Substitutions in an antibody Fv against a DUF5678 protein

The target was a DUF5678 domain-containing protein from Cytophagales, possibly a single domain of it. Its site comprised a stretch of β-strand, a neighbouring loop and nearby helical residues. All structures and effects described here came from computational prediction, not measurement.

Target sequence: MNTLTIDQIKAQYPDEWVLVGNPSLSGATVLGGIVIDHSKDKREIAYRQPNWRAQFQSAITVFTGDKPKNRKFWL

Starting Fv: VH: QVQLVQSGAEVKKPGSSVKVSCKASGGSASNLNIIWVRQAPGQGLEWMGRIIDSLDYYNYAQKFQGRVTITADKSTTTAYMELSSLRSEDTAVYYCARGLSDDDPTRYEDWGQGTLVTVSS VL: DIQMTQSPSTLSASVGDRVTITCRASQSIGDNLAWYQQKPGKAPKLLIYKASSLQSGVPSRFSGSGSGTEFTLTISSLQPDDFATYYCQQGNNQTITFGQGTKLEIK

Co-folded model of the target and the binder:
Amino acid sequence: MNTLTIDQIKAQYPDEWVLVGNPSLSGATVLGGIVIDHSKDKREIAYRQPNWRAQFQSAITVFTGDKPKNRKFWL
Amino acid sequence: QVQLVQSGAEVKKPGSSVKVSCKASGGSASNLNIIWVRQAPGQGLEWMGRIIDSLDYYNYAQKFQGRVTITADKSTTTAYMELSSLRSEDTAVYYCARGLSDDDPTRYEDWGQGTLVTVSS
Amino acid sequence: DIQMTQSPSTLSASVGDRVTITCRASQSIGDNLAWYQQKPGKAPKLLIYKASSLQSGVPSRFSGSGSGTEFTLTISSLQPDDFATYYCQQGNNQTITFGQGTKLEIK
């Protein structure tokens, strides 16, 4: 299993939820880790991966999509 | 000020499981950045694991990996710690503690009252 | 894992004394160190975070210093309420490790 940067994860799994094992963090910011699972539906990951802690000391679930921009005044 | 109220003392047999709850209330109680720490009689503090619920982040101490599960319920602002395959060495007071900042793992300022778990035949 | 070693294990002192407790990390943790006070039958109480920042409501006679691998908790003038066990805690790399504790006893 290969460690990927957060940018590589975003490129491989655009607009998805990704369960990342043994993530590298800087404060609250994810820098990368090992992709355990991914899905458009976060609940599917929780269902499929009830026991990820058997193989990984830590994990985080991240969304790779962009945050919505405020577009109130654009035509 | 956040208040952490833990579930009551339990007596368990070897081989069973225990689930301790930690309910946060008051102030900004919706932020569940929680560690679980235990203390055996006459012993020091021992970290078991951490959840940062807002990040969906979990981290387990290697000693307890495979036996401990930490969860949170945001709707009730409650964190849980479940320890399985109990043995006499697991007899301890179990604490939850909350940090306000997700970025500062040295500022666990709110502590529950502790839950005594006794494991005996 | 990062090991945290406190010294001394037990310290006897009188009211009014200046006392110092030391914590050593097995590798550099920057300033990612906390100090806690614990009395029998009670939960730990945070005193110092980020090595030297005083927690709100903690008396100013408590201070922390150090960075890297060597850290010190100082009580400038010991009060009766300060007889307790003290723990250091590191929080580097998302893991958490406590020192073994220092029991501060009345002389």
């Amino acid at each position: 299993m290969n460690t990927l940067t957060i940018d590589q994860i975003k490129a491989q799994y655009p607009d998805e939820w990704v369960l990342v094992g043994n993530p590298s963090l800087s404060g609250a910011t994810v820098l990368g880790g090992i992709v355990i699972d991914h899905s458009k539906d976060k609940r599917e990951i929780a269902y499929r991966q009830p026991n990820w802690r058997a193989q990984f000391q830590s994990a985080i679930t991240v969304f790779t999509g962009d945050k919505p921009k405020n577009r109130k005044f654009w035509l | 000020q956040v208040q952490l109220v833990q579930s009551g003392a339990e007596v368990k047999k070897p081989g069973s499981s225990v689930k301790v709850s930690c309910k946060a209330s008051g102030g900004s109680a919706s932020n569940l950045n929680i560690i679980w720490v235990r203390q055996a009689p006459g012993q020091g503090l021992e970290w078991m694991g951490r959840i940062i619920d807002s990040l969906d982040y979990y981290n387990y101490a290697q000693k307890f990996q495979g036996r401990v599960t930490i969860t949170a319920d945001k709707s009730t602002t409650t964190a849980y710690m479940e320890l399985s395959s109990l043995r006499s060495e697991d007899t301890a007071v179990y604490y939850c503690a909350r940090g306000l900042s997700d970025d500062d793992p040295t500022r666990y300022e709110d502590w529950g009252q502790g839950t005594l778990v006794t494991v005996s035949s | 894992d990062i090991q945290m070693t406190q010294s001394p294990s037990t310290l006897s002192a009188s009211v009014g004394d200046r006392v110092t407790i030391t914590c050593r990390a097995s590798q550099s943790i920057g300033d990612n160190l906390a100090w806690y006070q614990q009395k029998p039958g009670k939960a730990p109480k945070l005193l110092i975070y980020k090595a030297s920042s005083l927690q709100s409501g903690v008396p100013s006679r408590f201070s922390g210093s150090g960075s890297g691998t060597e850290f010190t908790l100082t009580i400038s003038s010991l009060q009766p309420d300060d007889f307790a066990t003290y723990y250091c805690q590191q929080g580097n790399n998302q893991t958490i490790t406590f020192g073994q504790g220092t029991k501060l006893e009345i002389k």

Residues of the binder's heavy chain (HC) and light chain (LC) are numbered sequentially along each chain. At the start, HC Asp56, Tyr58 and Tyr60, in and just after CDR-H2, paired backbone to backbone with target Thr61, Ala59 and Gln57. Each variant was made from the baseline, the best design so far, and compared with it.

1. The HC L55P+D56A substitutions greatly reduced predicted affinity for the target. Leu55 had rested on target Ala28, while Asp56 had formed a salt bridge with target Lys42. The variant could not be placed reliably. Alanine has no charge to offer lysine, and proline restricts the backbone beside the paired strand, so either could have been responsible.

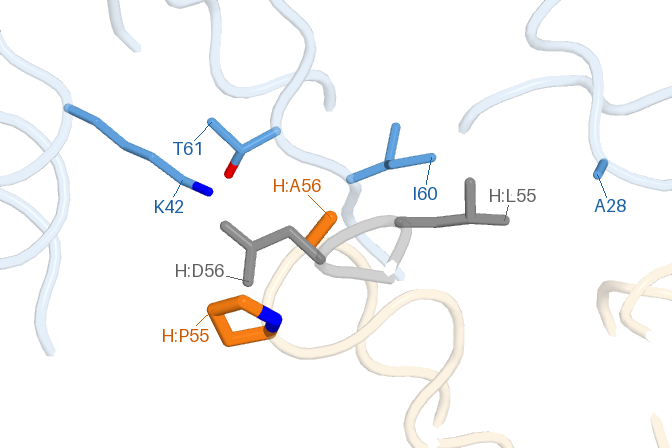
HC L55P+D56A, overlaid on the baseline pose near target Ala28, Lys42, Ile60 and Thr61, with old side chains gray, new ones orange and target residues blue. Dashes in these pictures mark polar contacts in a single prediction; only those that persist from model to model count as bonds in the text.

2. HC Y57Q+D102W against the baseline: a large predicted advantage to the baseline. Tyr57 had lain against target Pro23, Leu25, Ser58 and Ile60, whereas Asp102, in CDR-H3, had only grazed target Ala28. No dependable complex emerged. Polar, flexible glutamine was probably a poor replacement for a ring on this largely hydrophobic patch.

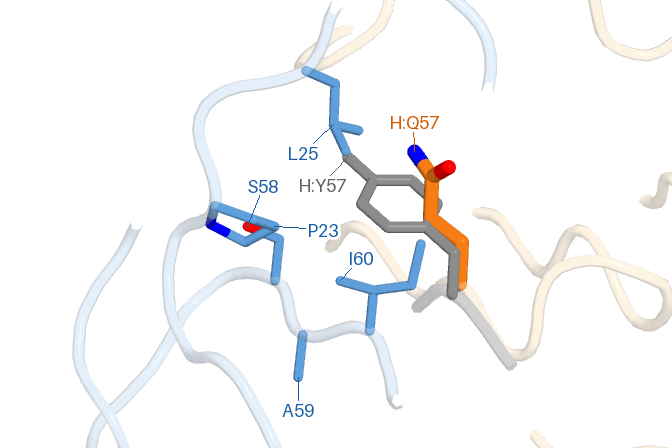
HC Y57Q with target Pro23, Leu25, Ser58 and Ile60.

3. In CDR-H2 and CDR-H3, HC Y57T+D103F sharply weakened modelled binding. The binding position became uncertain. Threonine was probably too short to cover the patch beneath Tyr57, and phenylalanine could not reproduce the hydrogen bond from Asp103 to the backbone of target Ala28.

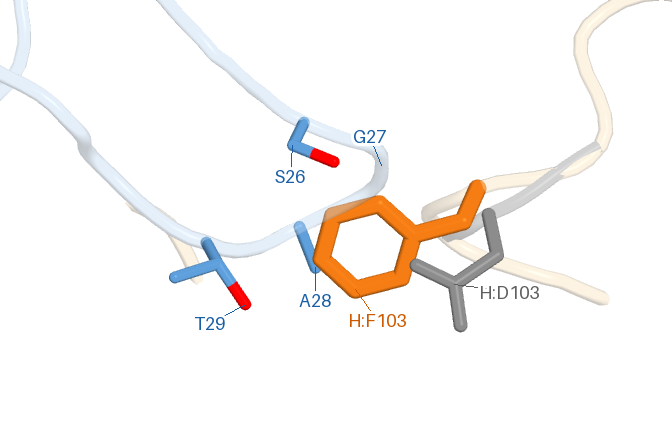
HC D103F, overlaid on the baseline pose beside target Gly27 and Ala28.

4. The result for HC Y57R + LC Q94F was much poorer predicted binding. Both original residues, including Gln94 in CDR-L3, had contacted target Leu25, and the variant found no convincing orientation. Phenylalanine would ordinarily suit a leucine neighbour, so the charged arginine over the hydrophobic patch seemed the likelier cause.

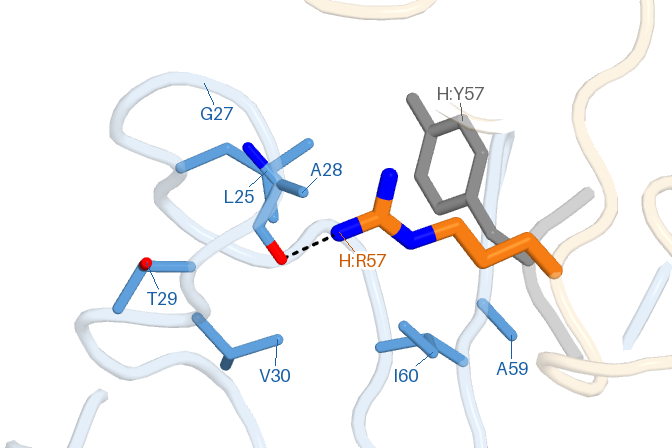
HC Y57R with target Leu25, Ala59 and Ile60.

5. Following HC L55H+D56Y, the Fv was expected to bind far less tightly. Tyr56 kept the backbone pairing with target Thr61 but met target Lys42 through a hydrogen bond instead of a salt bridge. His55 left target Ala28 and only brushed Ile60 and Thr61, and HC Thr69 lost its hydrogen bond to target Arg53. A neutral hydroxyl may have been an inadequate stand-in for the carboxylate.

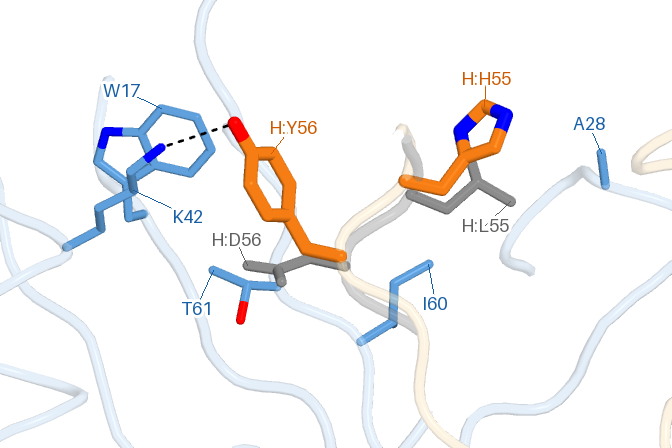
HC L55H+D56Y with target Ala28, Lys42, Ile60 and Thr61.

6. The HC D102W+D103N substitutions lowered predicted affinity. Trp102 settled against target Gly27 and Ala28, but Asn103 made no persistent contact where Asp103 had bonded to the Ala28 backbone. The added packing apparently did not offset the loss, or the bulky ring carried a cost of its own.

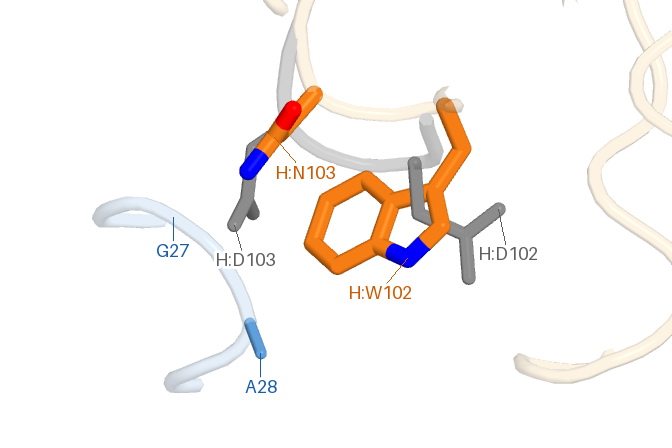
HC D102W+D103N with target Gly27 and Ala28.

7. Between HC D56K + LC Q94R and the baseline, the prediction strongly favored the baseline. The variant had no well-defined binding position. Lys56 would have faced target Lys42, plausibly turning attraction into repulsion, while Arg94 added a charge where glutamine had touched target Leu25.

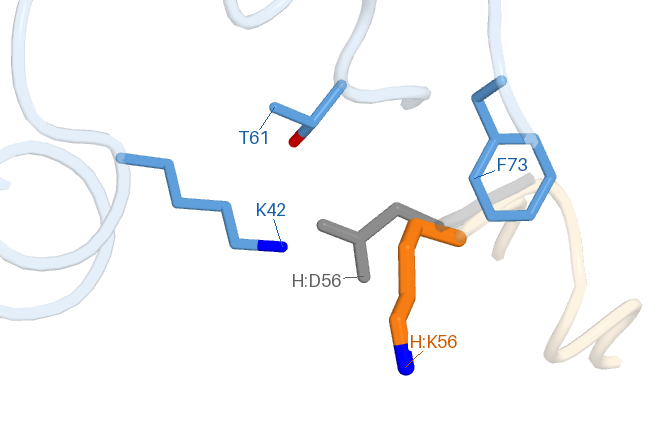
HC D56K with target Lys42, Thr61 and Phe73.

8. In CDR-H1 and CDR-L3, HC S28G + LC N93W strengthened modelled binding. Neither original residue had steadily contacted the target, nor did Gly28. Trp93, however, packed against target Leu25 and Gly27 and hydrogen-bonded to the Gly27 backbone. Its indole offers both a broad nonpolar face and an NH donor, making it the probable source of the gain. HC Tyr60 also replaced HC Thr69 in bonding to target Arg53, and HC Gln62 and Gln65 gained contacts with target Gln57 and Ala54, respectively. This variant became the baseline.

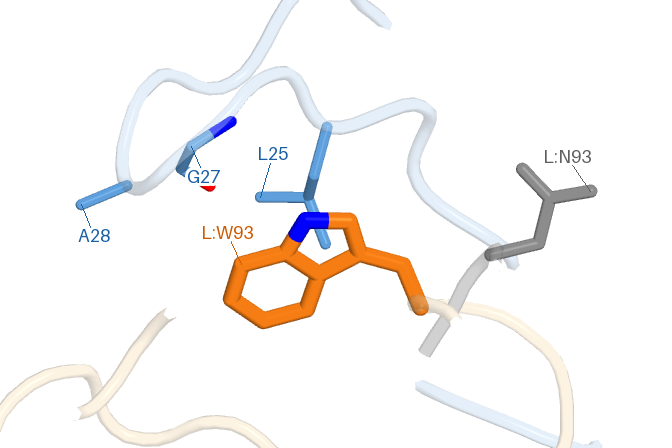
LC N93W with target Leu25, Gly27 and Ala28.

9. The outcome of HC D56Q + LC W93M was poorer predicted binding. Gln56 retained the backbone pairing with target Thr61 but lost the salt bridge to Lys42. Met93 still packed on target Leu25 and Gly27, without the hydrogen bond. Each substitution removed a polar interaction, and their costs could not be separated.

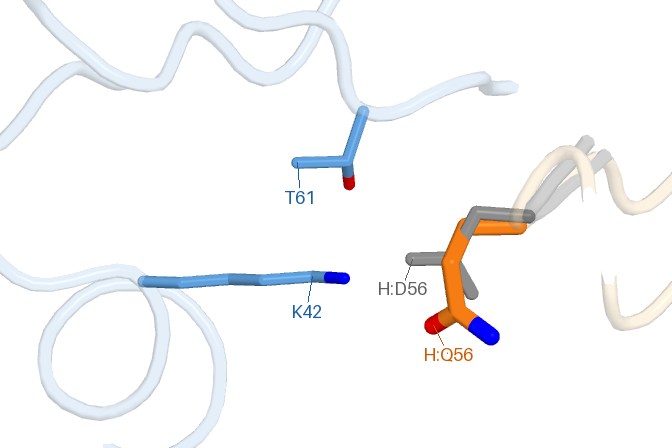
HC D56Q with target Lys42 and Thr61.

10. After HC D56Y + LC W93Y, the Fv was expected to bind much more weakly. Tyr56 merely leaned on target Lys42 and Thr61, with neither salt bridge nor backbone pairing. Tyr93 kept contact with target Gly27 and reached Phe73 and Trp74, but gave up Leu25 and the hydrogen bond. HC Tyr57 also lost target Leu25. Aromatic bulk did not appear to replace the specific interactions.

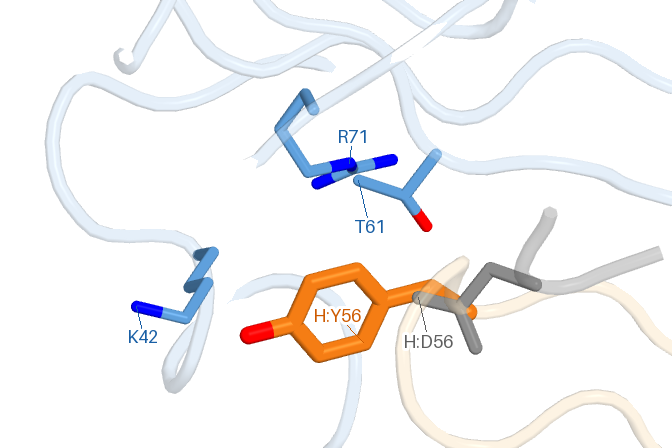
HC D56Y with target Lys42, Thr61 and Arg71.

11. The HC L55A+Y57W substitutions markedly reduced predicted affinity. Leu55 had been only lightly engaged; Ala55 contacted target Phe73 and bonded through its backbone to Arg71. Trp57 kept the tyrosine's partners and added target Pro23, Ala59 and Phe73. However, LC Trp93 lost target Leu25 and HC Gln62 lost target Gln57. The larger ring may have displaced its neighbours, though the contacts did not fully explain so large a decline.

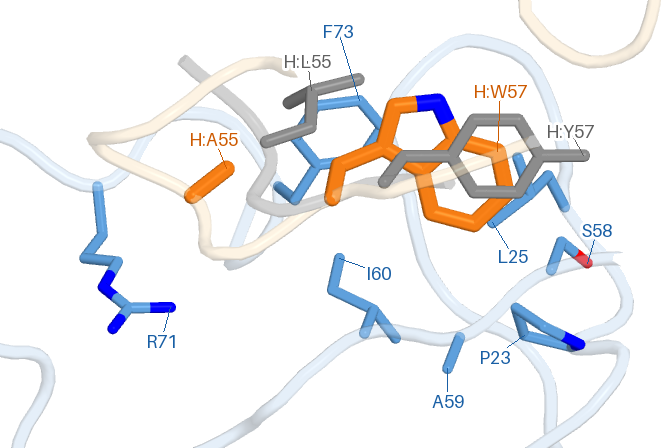
HC L55A+Y57W with target Pro23, Leu25, Ile60, Arg71 and Phe73.

12. HC D102A + LC Q94K against the baseline: a predicted advantage to the variant, which became the new baseline. Asp102 had lacked a steady partner, and Ala102 only skimmed target Phe73. Gln94 had grazed target Pro23, while Lys94 made no lasting contact. The contacts offered little explanation, although removing an unpaired charge at HC 102 may have helped.

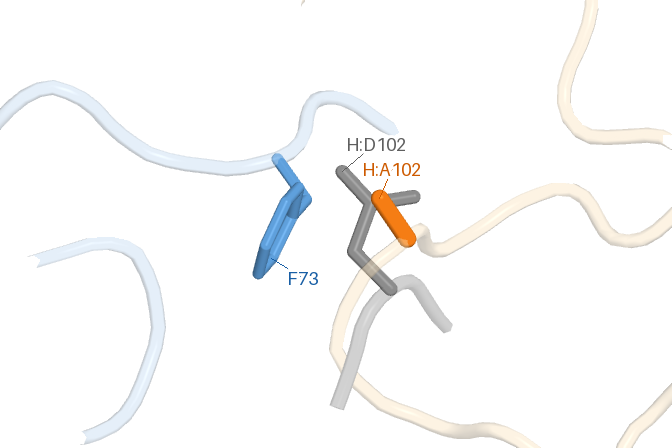
HC D102A with target Phe73.

13. In CDR-H1 and CDR-H2, HC A29I+L55M strengthened predicted binding, and both were carried forward. Position 29 stayed clear of the target. Leu55 had made glancing contacts with target Ile60, Thr61 and Phe73, whereas Met55 packed against Ile60. The flexible, unbranched methionine may have fitted this hydrophobic surface better, though an indirect contribution from Ile29 remained possible.

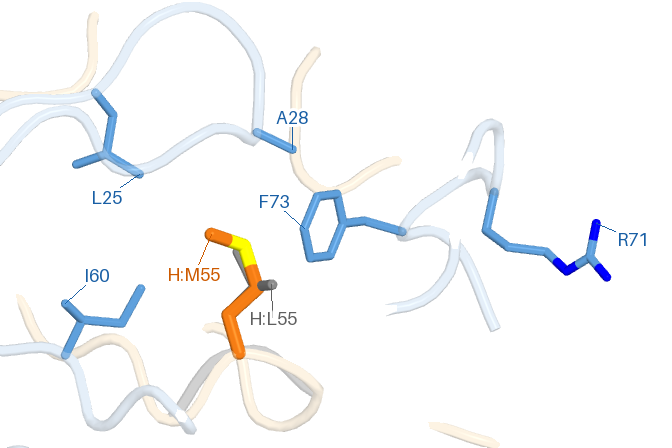
HC L55M with target Leu25, Ile60 and Phe73.

14. The result for HC Y57D + LC W93S was far poorer modelled binding. No reliable complex was obtained. Tyr57 had covered target Pro23, Ser58 and Ile60, and Trp93 had covered target Leu25 and Gly27. Small polar side chains probably left both patches exposed, and aspartate would be costly to bury there.

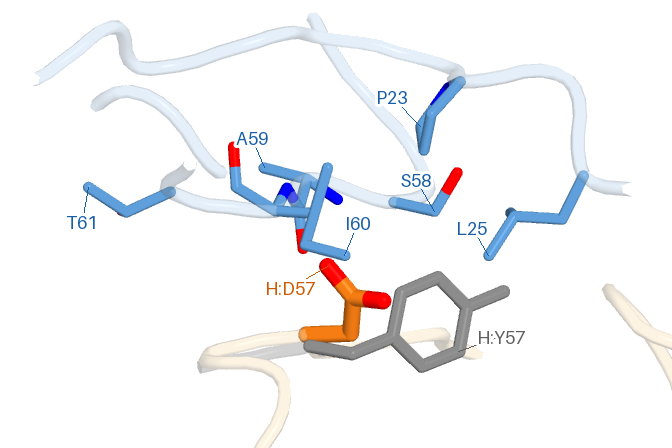
HC Y57D, overlaid on the baseline pose near target Pro23, Leu25, Ser58 and Ile60.

15. Following HC S54T+Y58L, the Fv was expected to bind far less tightly. Thr54 brushed target Trp74, where serine had made no steady contact. Leu58, like Tyr58, touched target Trp52 and paired with the Ala59 backbone. Nearby hydrogen bonds were rearranged: HC Asn59, Thr69 and Asp103 gained them, while HC Tyr60 lost its bond to target Arg53. HC Tyr57 also left target Pro23. An aromatic ring may have suited Trp52 better, but the contacts did not establish the cause.

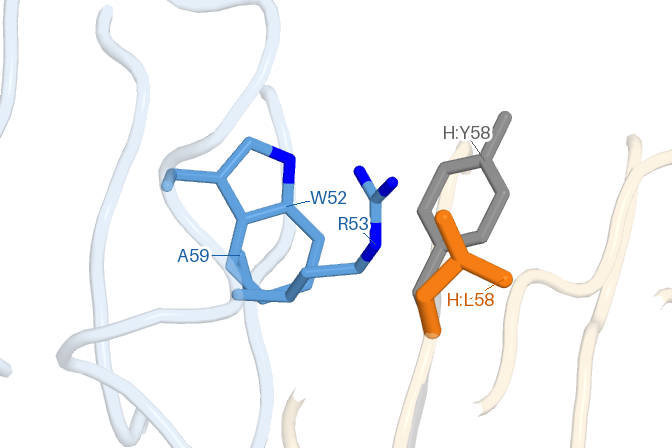
HC Y58L with target Trp52, Arg53 and Ala59.

16. The HC S30L+S101F substitutions greatly reduced predicted affinity. Neither position, in CDR-H1 and CDR-H3 respectively, steadily touched the target before or after. Elsewhere, HC Tyr57 gained contact with target Leu25 and HC Gln65 bonded to the target Ala54 backbone. The contacts thus left the decline unexplained; the larger side chains may have disturbed the binder's own loops.

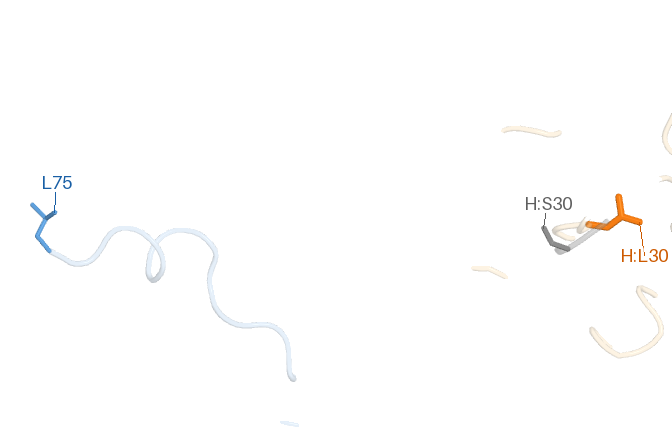
HC S30L with target Leu75.

17. Between HC S101I + LC W93R and the baseline, the prediction heavily favored the baseline. Ile101, like serine, stayed off the target. Arg93 still touched target Leu25 but lost both packing and hydrogen bonding to Gly27, and new Leu25 contacts from HC Met55 and Tyr57 did not compensate. Losing the indole was a plausible cause, although variant 16 had also paired a bulkier residue 101 with a large decline.

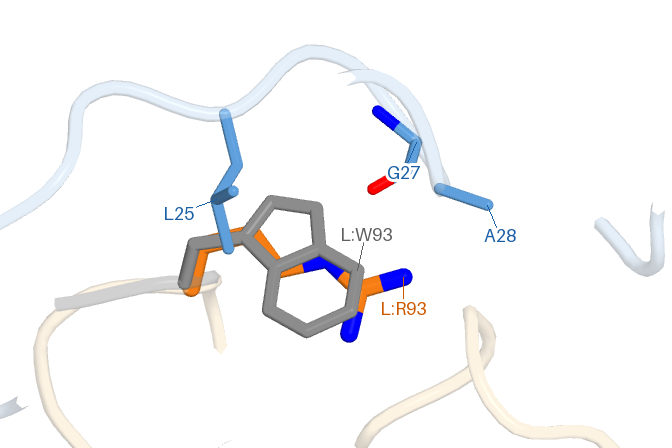
LC W93R with target Leu25, Gly27 and Ala28.

18. Within CDR-H2, HC Y57S+N59H severely weakened modelled binding. The variant could not be positioned with confidence. Serine was probably too small to span target Pro23, Ser58 and Ile60 as Tyr57 had, and histidine may have altered the fit where Asn59 had packed on target Ser58.

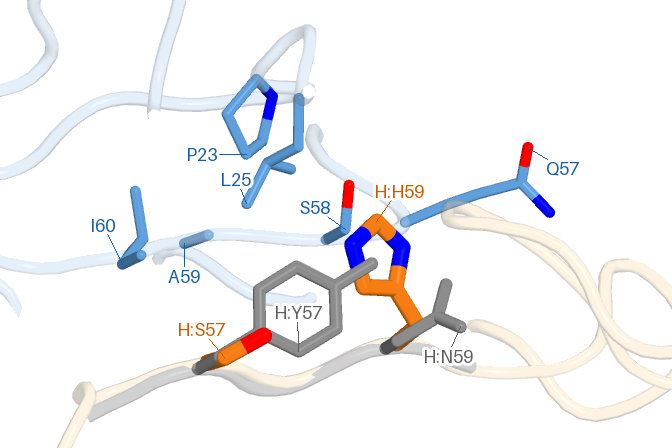
HC Y57S+N59H, overlaid on the baseline pose near target Pro23, Gln57, Ser58 and Ile60.

The best design was variant 13, carrying HC S28G+A29I+L55M+D102A and LC N93W+Q94K. It was predicted to bind far better than the starting Fv, and its interface was modelled with confidence.

Final Fv: VH: QVQLVQSGAEVKKPGSSVKVSCKASGGGISNLNIIWVRQAPGQGLEWMGRIIDSMDYYNYAQKFQGRVTITADKSTTTAYMELSSLRSEDTAVYYCARGLSADDPTRYEDWGQGTLVTVSS VL: DIQMTQSPSTLSASVGDRVTITCRASQSIGDNLAWYQQKPGKAPKLLIYKASSLQSGVPSRFSGSGSGTEFTLTISSLQPDDFATYYCQQGNWKTITFGQGTKLEIK

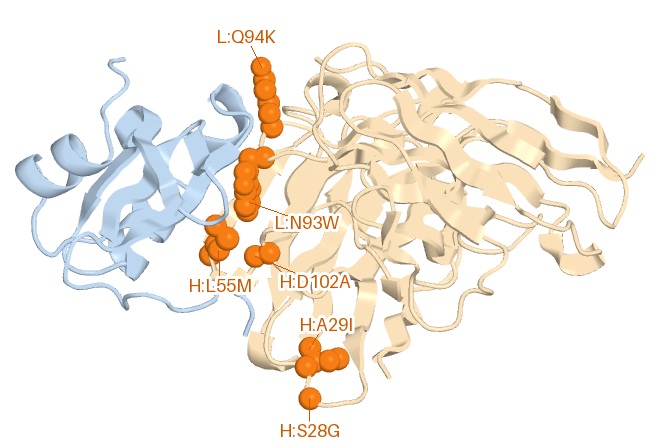
The final complex, with the target pale blue, the binder pale orange and side chains differing from the start shown as orange spheres.

Because substitutions always came in pairs, preferences at single positions remained inferences. The predictions favored a binder that paired its backbone with target Thr61, Ala59 and Gln57 through HC 56, 58 and 60. Along that strand, they favored aspartate at HC 56 to meet target Lys42, tyrosine at HC 57 over target Pro23, Ser58 and Ile60, and, less certainly, tyrosine at HC 58 against target Trp52. The framework took part too, with HC Tyr60 hydrogen-bonding to target Arg53.

Beside the strand, the predictions favored tryptophan at LC 93, which both covered target Leu25 and Gly27 and bonded to the Gly27 backbone, and a flexible hydrophobic residue, methionine, at HC 55 against target Ile60. HC Ala102 and LC Lys94 were favored together without a clear structural reason. The predictions argued against neutralizing or reversing the charge at HC 56, putting polar, charged or larger replacements at HC 57, giving up the indole at LC 93, and adding hydrophobic bulk at HC 30 or 101, where it found no target partner.